Mutating an antibody Fv against a Curtobacterium SseB-domain protein

The starting design is an antibody Fv modelled against an SseB protein N-terminal domain-containing protein from Curtobacterium. Every structure and effect described here is computed, not measured.

Target sequence: MTNRTGQTVSGWIYEIDPAYDPAGEVPPTAILGAWERGPDGRPAGAFRANPNYVQSPVARMAEVADDEFVTLLAGLSRGEVRPDEFVAAFRLLEFDVFGPASAGFYVLDAEGDRPRRLQAFSSAPHHADIEADFRTVSGSALVDVAANGIALEVNPHPLGTALLPAALFVPATPRA

Starting design, numbered sequentially along each chain: VH: EVQLQQSGTVLARPGTSVKMSCKASGYGFIANPMHWVKQRPGQGLEWIGSILPLIGAINYKQKFKGKAKLTAVTSASTAYMEVNSLTNEDSAVYYCTRDSLIISMDYWGQGTLVTVSA VL: DIQMTQTTSSLSASLGDRVTIGCRASQDIYKYLNWYQQKPDGAVRLLIYYASNLQSGVPSRFSGSGSGTHFSLTISNLEQEDIGTYFCHQDLTPISTFGSGTKLEIK

Predicted complex (target, then binder):
Amino acid sequence: MTNRTGQTVSGWIYEIDPAYDPAGEVPPTAILGAWERGPDGRPAGAFRANPNYVQSPVARMAEVADDEFVTLLAGLSRGEVRPDEFVAAFRLLEFDVFGPASAGFYVLDAEGDRPRRLQAFSSAPHHADIEADFRTVSGSALVDVAANGIALEVNPHPLGTALLPAALFVPATPRA
Amino acid sequence: EVQLQQSGTVLARPGTSVKMSCKASGYGFIANPMHWVKQRPGQGLEWIGSILPLIGAINYKQKFKGKAKLTAVTSASTAYMEVNSLTNEDSAVYYCTRDSLIISMDYWGQGTLVTVSA
Amino acid sequence: DIQMTQTTSSLSASLGDRVTIGCRASQDIYKYLNWYQQKPDGAVRLLIYYASNLQSGVPSRFSGSGSGTHFSLTISNLEQEDIGTYFCHQDLTPISTFGSGTKLEIK
Repeated sequence: MTNRTGQTVSGWIYEIDPAYDPAGEVPPTAILGAWERGPDGRPAGAFRANPNYVQSPVARMAEVADDEFVTLLAGLSRGEVRPDEFVAAFRLLEFDVFGPASAGFYVLDAEGDRPRRLQAFSSAPHHADIEADFRTVSGSALVDVAANGIALEVNPHPLGTALLPAALFVPATPRA
Repeated sequence: EVQLQQSGTVLARPGTSVKMSCKASGYGFIANPMHWVKQRPGQGLEWIGSILPLIGAINYKQKFKGKAKLTAVTSASTAYMEVNSLTNEDSAVYYCTRDSLIISMDYWGQGTLVTVSA
Repeated sequence: DIQMTQTTSSLSASLGDRVTIGCRASQDIYKYLNWYQQKPDGAVRLLIYYASNLQSGVPSRFSGSGSGTHFSLTISNLEQEDIGTYFCHQDLTPISTFGSGTKLEIK
């Protein structure tokens, strides 16, 4: 599914933020802007930006590097991927985390409305500006940490992040 | 519920201007174009122009460029049309009609009757 | 501008009839064609959008077909409430155009 499949309204072709399903509910802040539709049915002229656009974490991450995790997250956001499918695919991915293997995982304390969390990066471009030691771990290892009530904060950023709650990774029905 | 409430009947003299309004409620005004449509007595529907508040885009049918002026006040969810240099040919019912995200002109206002006479 | 032609200006039919109203565009408009009904009191409603999609709340006896330059609206099993004028409308580009309308009367 392309994140540039826009909705069309009376001769306009909208660019929709990749976190949103173009056929679903799309708030005005999720519309990057519009093209006029030309006589050949294709975008024409200059792109006309929406000054009130608020970039989603998915869209921002894709600008840095549109890796397998970003693609998977976009699918979850759009409802194309169910949570159980997301977790299964997540386990097969690799992530970079802080510090040497001997230190284990660095878990940040809860702060305000942010829970206890482990920070991870879906690929090297997402931490290119951070001066620190990184190591690669499996998604499966991160899921095991999350099963202990620790949220996963993937590709942390001041303007928004993919905060994956621990509950997403806990098996739904262990009591039966 | 989507509603488009248009301003009331206007009786005007030739050579003057009229400014009519279309107040929208029940939907996201900014992201959806608003169109204006003219209908003379016993005649069909004639598109005048549209305004898309999202990007400030305005389009007119060629004959209405300079004759009609479309504006919108986003904070009030209200679109306006001003028709200048009125003549008898401007006597008509004027409709506003909005788009939804994928459907053109799915809701229509009740119309504003403008009568121009000496 | 793109010209929209409805060659039949008025049409008279009996209850229960199948009625077809045609519309022609002066250039390829793909499927960017909509149909509207105007009741005798002046109220306008959308019937069909994108050539063939039935608007919510519109009876299934209405259907649209066509693409490119030739389009039609079909009303099956005509009912008394179907009296009115039917307009086609193109929205390919930001400059849109209505057809001249087809007035439908029921005997």

Heavy-chain L52, L54, I55 and A57, in CDR-H2, cover a patch formed by target W12, Y14, I31, R48 and N50. Heavy-chain H35, D99 and S104 hydrogen bond to target S10. Light-chain CDR-L1 and CDR-L3 meet the target from E36 to D40, and light-chain D91 pairs its backbone with that of target G11. This Fv is the first template, meaning the best design so far, on which new mutations are made.

Design 1 combines heavy-chain P33A/L54K/S100T with light-chain D28E. Heavy-chain P33 rests on target V9 and L54 on target Y14, I31 and N50, while the other two sit at the fringe. It comes out far behind in the prediction, with no reliable pose. A charged lysine may suit the partly nonpolar patch poorly, but its effect is not isolated.

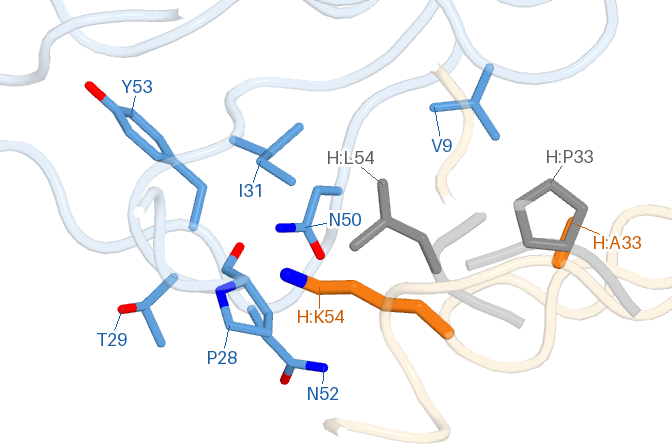
Heavy-chain P33A/L54K overlaid on the template's pose near target V9, I31 and N50, with old side chains gray, new ones orange and target residues blue. Only one of the repeated predictions is pictured each time, with dashes for its possible hydrogen bonds; the text follows the consensus of the predictions, so the two can differ.

Design 2 makes light-chain P94Y, replacing a CDR-L3 proline nestled against target G11, W12 and E36. The mutation is predicted to be very harmful. No convincing complex forms, possibly because a tyrosine ring is too large to fit there.

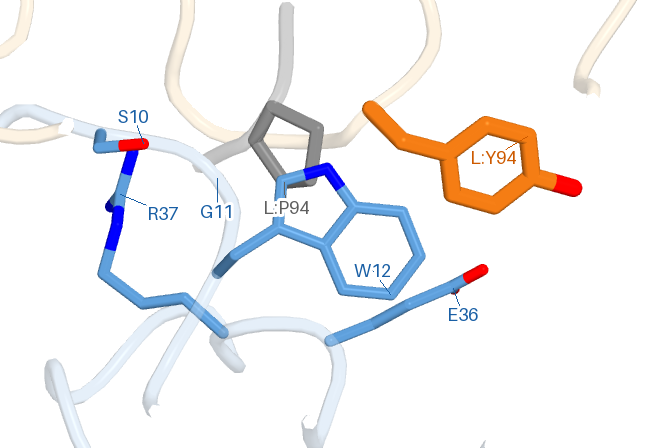
Light-chain P94Y beside target G11, W12 and E36.

Design 3 carries heavy-chain L54W/D99E/S100N and light-chain P94A. The leucine lies against target Y14, I31 and N50, the aspartate bonds to target S10, the serine grazes target V9, and the proline meets target W12. The set comes out behind in the prediction. Its pose is uncertain, so crowding by the tryptophan is only a guess.

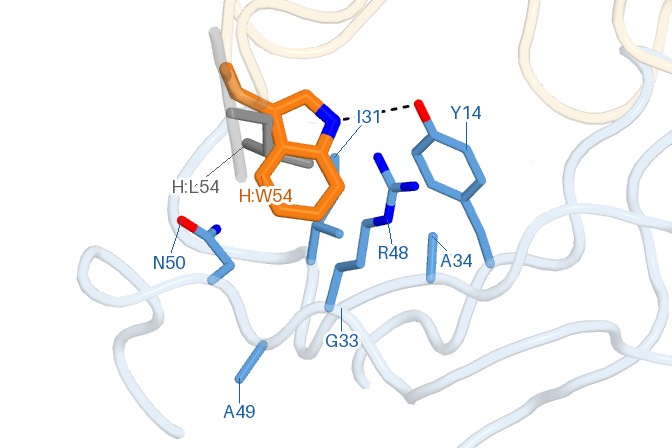
Heavy-chain L54W among target Y14, I31 and N50.

Design 4 introduces heavy-chain P33I/L52F/L54S and light-chain L92Y. The old heavy-chain residues cover target V9, W12, Y14, I31 and N50, and the light-chain leucine lies on target R37 and P39. Together the mutations are predicted to be very harmful, and the Fv cannot be placed reliably. Reshaping several nonpolar contacts at once may spoil the fit.

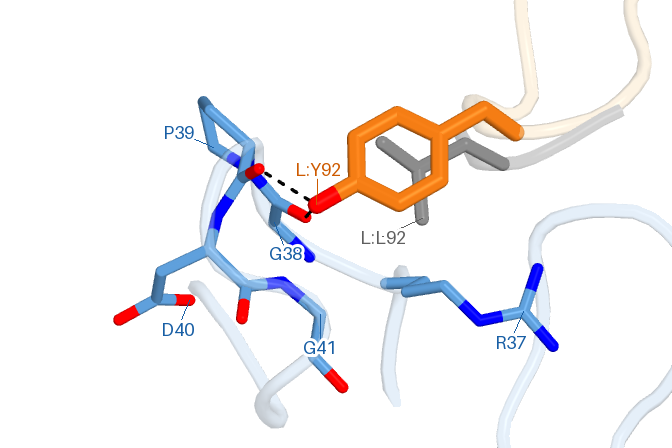
Light-chain L92Y next to target R37 and P39.

Design 5 changes CDR-H2 with heavy-chain L52D/I55L. Both old residues touch target W12, the leucine also reaching target Y14 and the isoleucine target R48 and N50. The prediction puts it far behind, without a trustworthy pose. A likely cost is stripping water from a charged aspartate to set it against aromatic rings.

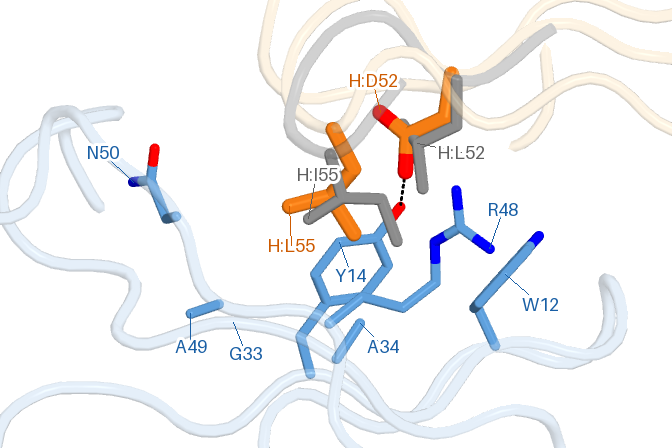
Heavy-chain L52D/I55L facing target W12, Y14, R48 and N50.

Design 6 makes heavy-chain L101R in CDR-H3, where the leucine leans on target Q7. This comes out ahead in the prediction and becomes the template. The arginine lies against target Y14 instead. Its long side chain ends in a flat, positive group that pairs well with aromatic rings, which may explain the gain.

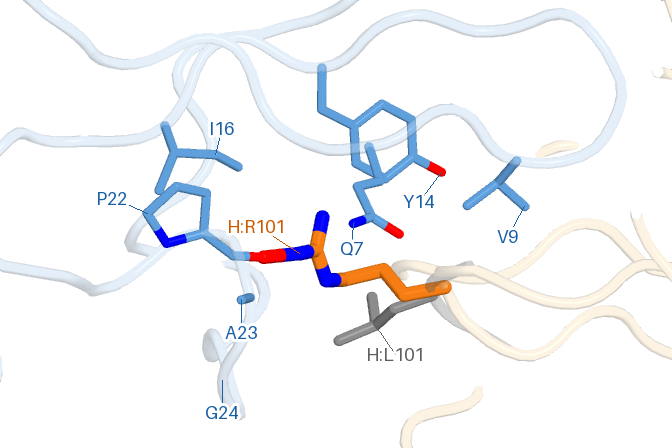
Heavy-chain L101R with target Q7, Y14, I16 and P22.

Design 7 joins heavy-chain P33A, at a contact with target V9, to light-chain D91G/T93S/P94I. The aspartate's backbone bonds to target G11 and R37, the threonine skims the surface, and the light-chain proline meets target G11, W12 and E36. The combination is predicted to be harmful. The heavy-chain alanine leaves V9, the G11 bond disappears, and light-chain I94 only grazes target S10. Light-chain Y32 gains a bond to the target G41 backbone, but light-chain Y30 loses its bond to target D40 and light-chain L92 its contact with target P39, suggesting that these loops seat less well.

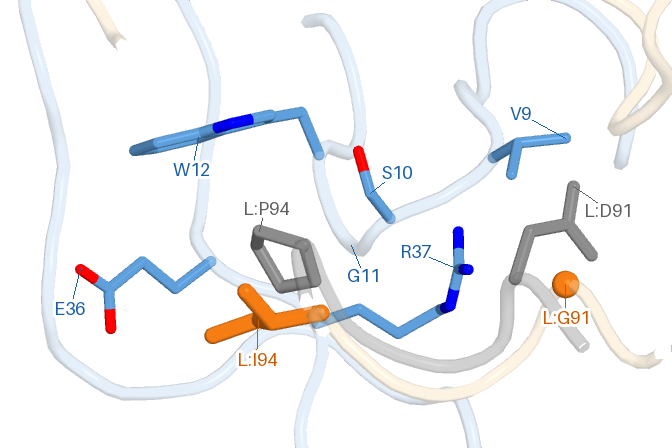
Light-chain D91G/P94I along target S10, G11, W12 and R37.

Design 8 has heavy-chain H35V/S104G and light-chain Y32N/L92A. The original heavy-chain pair hydrogen bonds to target S10, and the light-chain pair presses against target R37. It falls far behind in the prediction and has no dependable pose. The smaller side chains probably give up both polar bonds and packing.

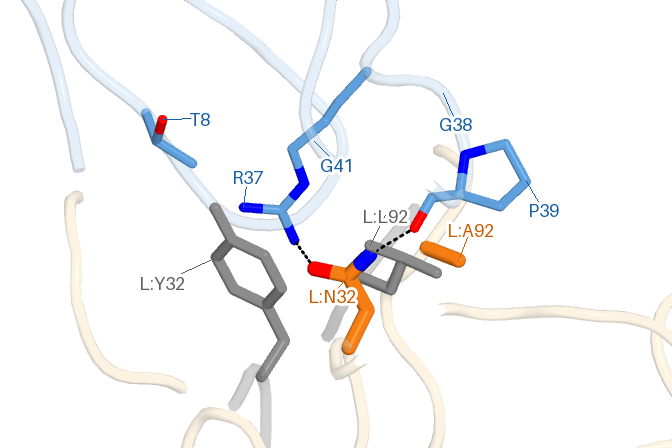
Light-chain Y32N/L92A around target R37 and P39.

Design 9 tries heavy-chain H35Y/I102V and light-chain Y32E/L92D. The histidine bonds to target S10, the isoleucine brushes target Q7 to V9, and the light-chain pair contacts target R37. These mutations are predicted to be very harmful, leaving the placement unresolved. Acids might seem natural partners for R37, but their charge may not repay the lost packing, especially with target D40 nearby.

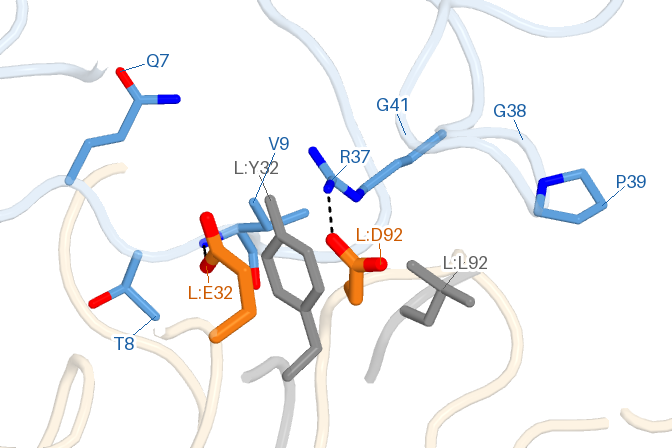
Light-chain Y32E/L92D near target R37, G38 and P39.

Design 10 changes only that pair, with light-chain Y32I/L92K at the contacts with target R37 and P39. It comes out far behind in the prediction. There is no reliable pose to inspect, but losing the aromatic ring and putting a positive lysine near R37 could both contribute.

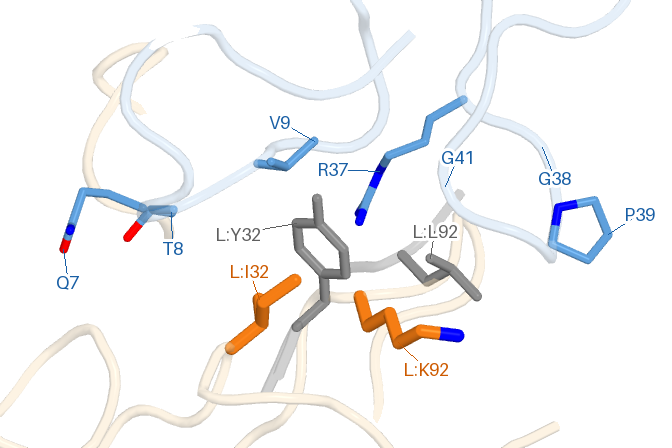
Light-chain Y32I/L92K beside target R37 and P39.

Design 11 makes heavy-chain L52M, where the leucine sits on target W12 and Y14. The mutation is predicted to be harmless, with no clear gain, so the template stays. Methionine touches the same rings, and light-chain D91 picks up contact with target S10. A flexible hydrophobic residue of similar size apparently does the same job.

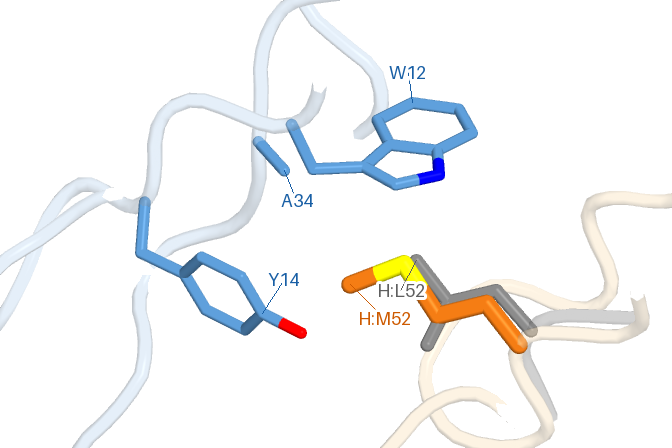
Heavy-chain L52M against target W12 and Y14.

Design 12 pairs heavy-chain I55L with light-chain P94L. The isoleucine touches target W12, R48 and N50, and the proline target G11, W12 and E36. It comes out about level in the prediction and is not kept. Both leucines preserve those contacts, suggesting room for moderate aliphatic changes. This also points to the aspartate as the likelier problem in design 5.

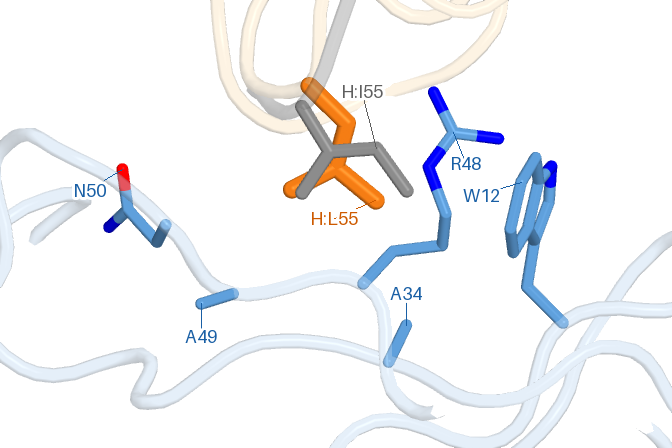
Heavy-chain I55L with target W12, R48 and N50.

Design 13 carries heavy-chain L52F/D99E, changing the leucine on target W12 and Y14 and the aspartate bonded to target S10. The pair is predicted to be helpful and enters the template. Phenylalanine keeps both aromatic neighbors, glutamate packs against S10 while still bonding to it, and light-chain Y50 gains contact with target V9. Ring-to-ring packing or the acid's longer reach may be responsible. Each mutation appeared earlier in a losing set, which shows how little a group reveals about one member.

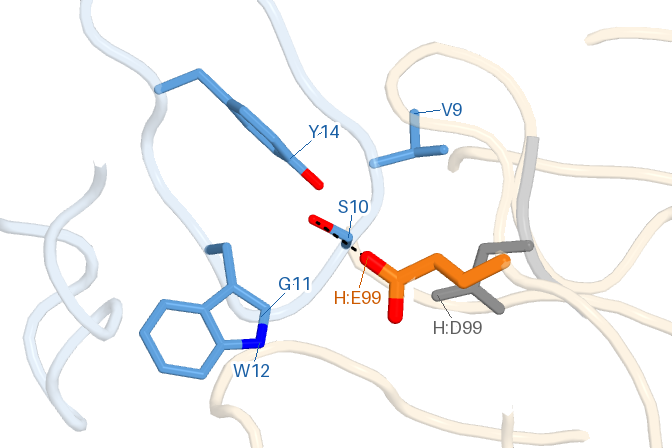
Heavy-chain D99E near target V9, S10 and G11.

Design 14 combines heavy-chain L54R/S104L with light-chain Y30Q/D91T. In the template, the leucine touches target P28, I31 and N50, the serine grazes target V9, and the tyrosine and aspartate bond to the target backbone at D40 and G11, respectively. The prediction leaves it far behind, with no settled pose. A charge at heavy-chain 54 or the loss of the tyrosine could be to blame.

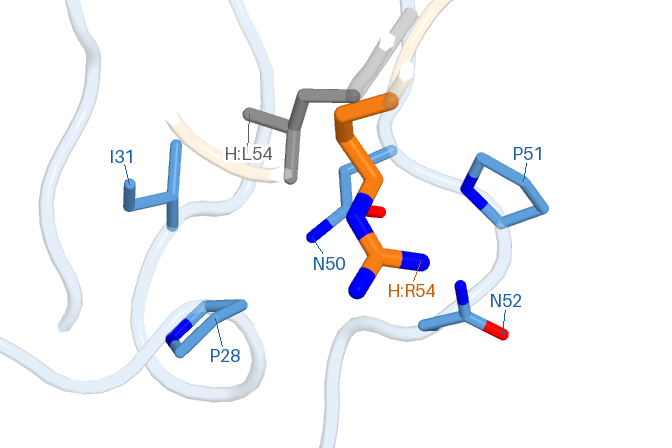
Heavy-chain L54R overlaid on the template's pose by target P28, I31 and N50.

Design 15 makes heavy-chain P33Y and light-chain T93Q. The proline now lies at the edge of target W12 and Y14, and the threonine rests on target G38. The pair is predicted to be very harmful and yields no credible complex. Both replacements are larger, so a shortage of space is plausible.

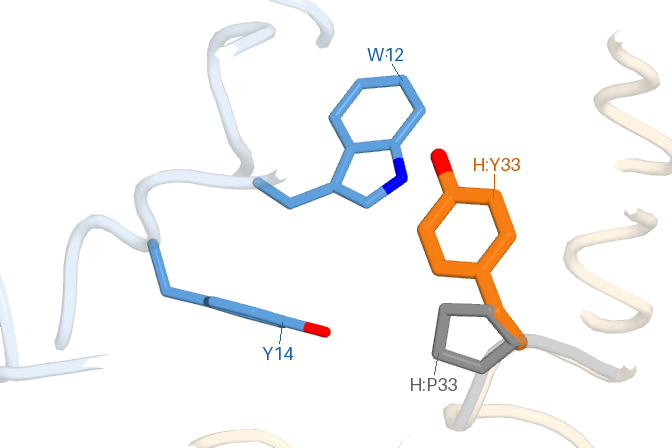
Heavy-chain P33Y overlaid on the template's pose near target W12 and Y14.

Design 16 brings heavy-chain G28S/S100T/I102T and light-chain L92I. The heavy-chain residues have little or no target contact, while the leucine lies on target R37 and P39. It comes out ahead in the prediction and is the new template. Light-chain I92 keeps those contacts, and the heavy-chain replacements only skim the target. Elsewhere, heavy-chain R101 gains target I16 and light-chain T93 gains target P39. The loops may settle better, but the contacts single out no mutation.

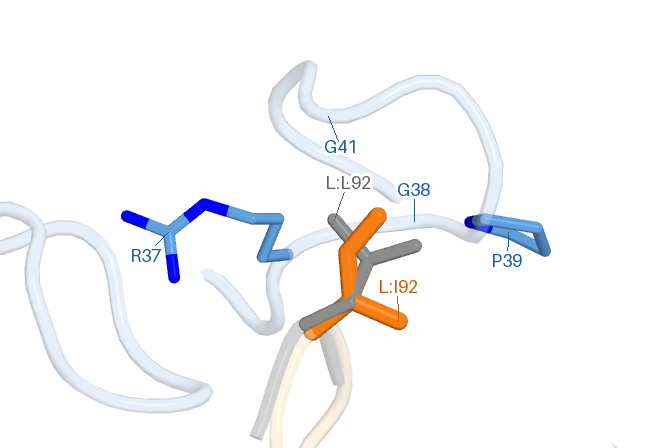
Light-chain L92I against target R37 and P39.

Design 17 applies heavy-chain F52L/R101L/T102R and light-chain I92L. The arginine being replaced touches target Y14, I16 and V26 and bonds to the target backbone at P22 and G24. The phenylalanine sits on target W12 and Y14, the threonine grazes target V9, and the isoleucine meets target R37 and P39. This set comes out behind in the prediction. Heavy-chain L52 and light-chain L92 keep their neighbors, while heavy-chain L101 touches target Q7, T8 and Y14. New hydrogen bonds appear, including one from heavy-chain R102 to the target A23 backbone, but heavy-chain A57 and light-chain T93 lose packing. An arginine one position along probably cannot replace the network of heavy-chain R101.

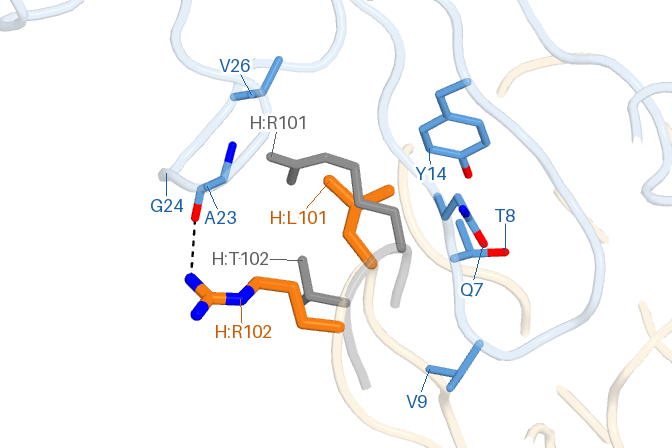
Heavy-chain R101L/T102R among target Q7, Y14, A23 and V26.

The best overall is design 16, carrying heavy-chain G28S/L52F/D99E/S100T/L101R/I102T and light-chain L92I. It comes out far ahead of the start in the prediction, and its modelled interface is moderately confident.

Final design: VH: EVQLQQSGTVLARPGTSVKMSCKASGYSFIANPMHWVKQRPGQGLEWIGSIFPLIGAINYKQKFKGKAKLTAVTSASTAYMEVNSLTNEDSAVYYCTRETRTISMDYWGQGTLVTVSA VL: DIQMTQTTSSLSASLGDRVTIGCRASQDIYKYLNWYQQKPDGAVRLLIYYASNLQSGVPSRFSGSGSGTHFSLTISNLEQEDIGTYFCHQDITPISTFGSGTKLEIK

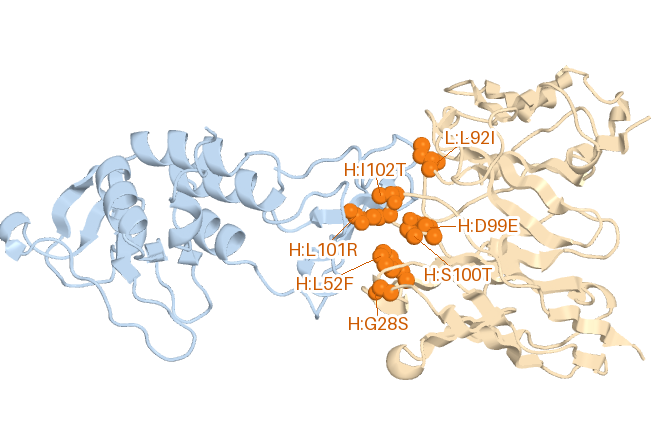
The whole final complex, with the target pale blue, the binder pale orange and side chains that differ from the start as orange spheres.

The predictions favor a nonpolar CDR-H2 face over target W12, Y14 and I31, with phenylalanine at heavy-chain 52 and aliphatic residues at 54 and 55. They favor arginine at heavy-chain 101, the only gain traced to a single mutation, where it can lie on target Y14 and bond to the backbone of target P22 and G24. Target S10 is best served by a hydrogen-bonding acid at heavy-chain 99, with glutamate preferred alongside heavy-chain F52.

On the light-chain side, they favor tyrosines at 30 and 32 against target D40 and R37, an intact backbone bond from 91 to target G11, an aliphatic residue at 92, threonine at 93, and proline or leucine at 94. They argue against tyrosine at light-chain 94 and, less firmly because those mutations came in groups, against charges at heavy-chain 52 and 54 or light-chain 32 and 92, a bulky residue at heavy-chain 33, and replacing heavy-chain H35.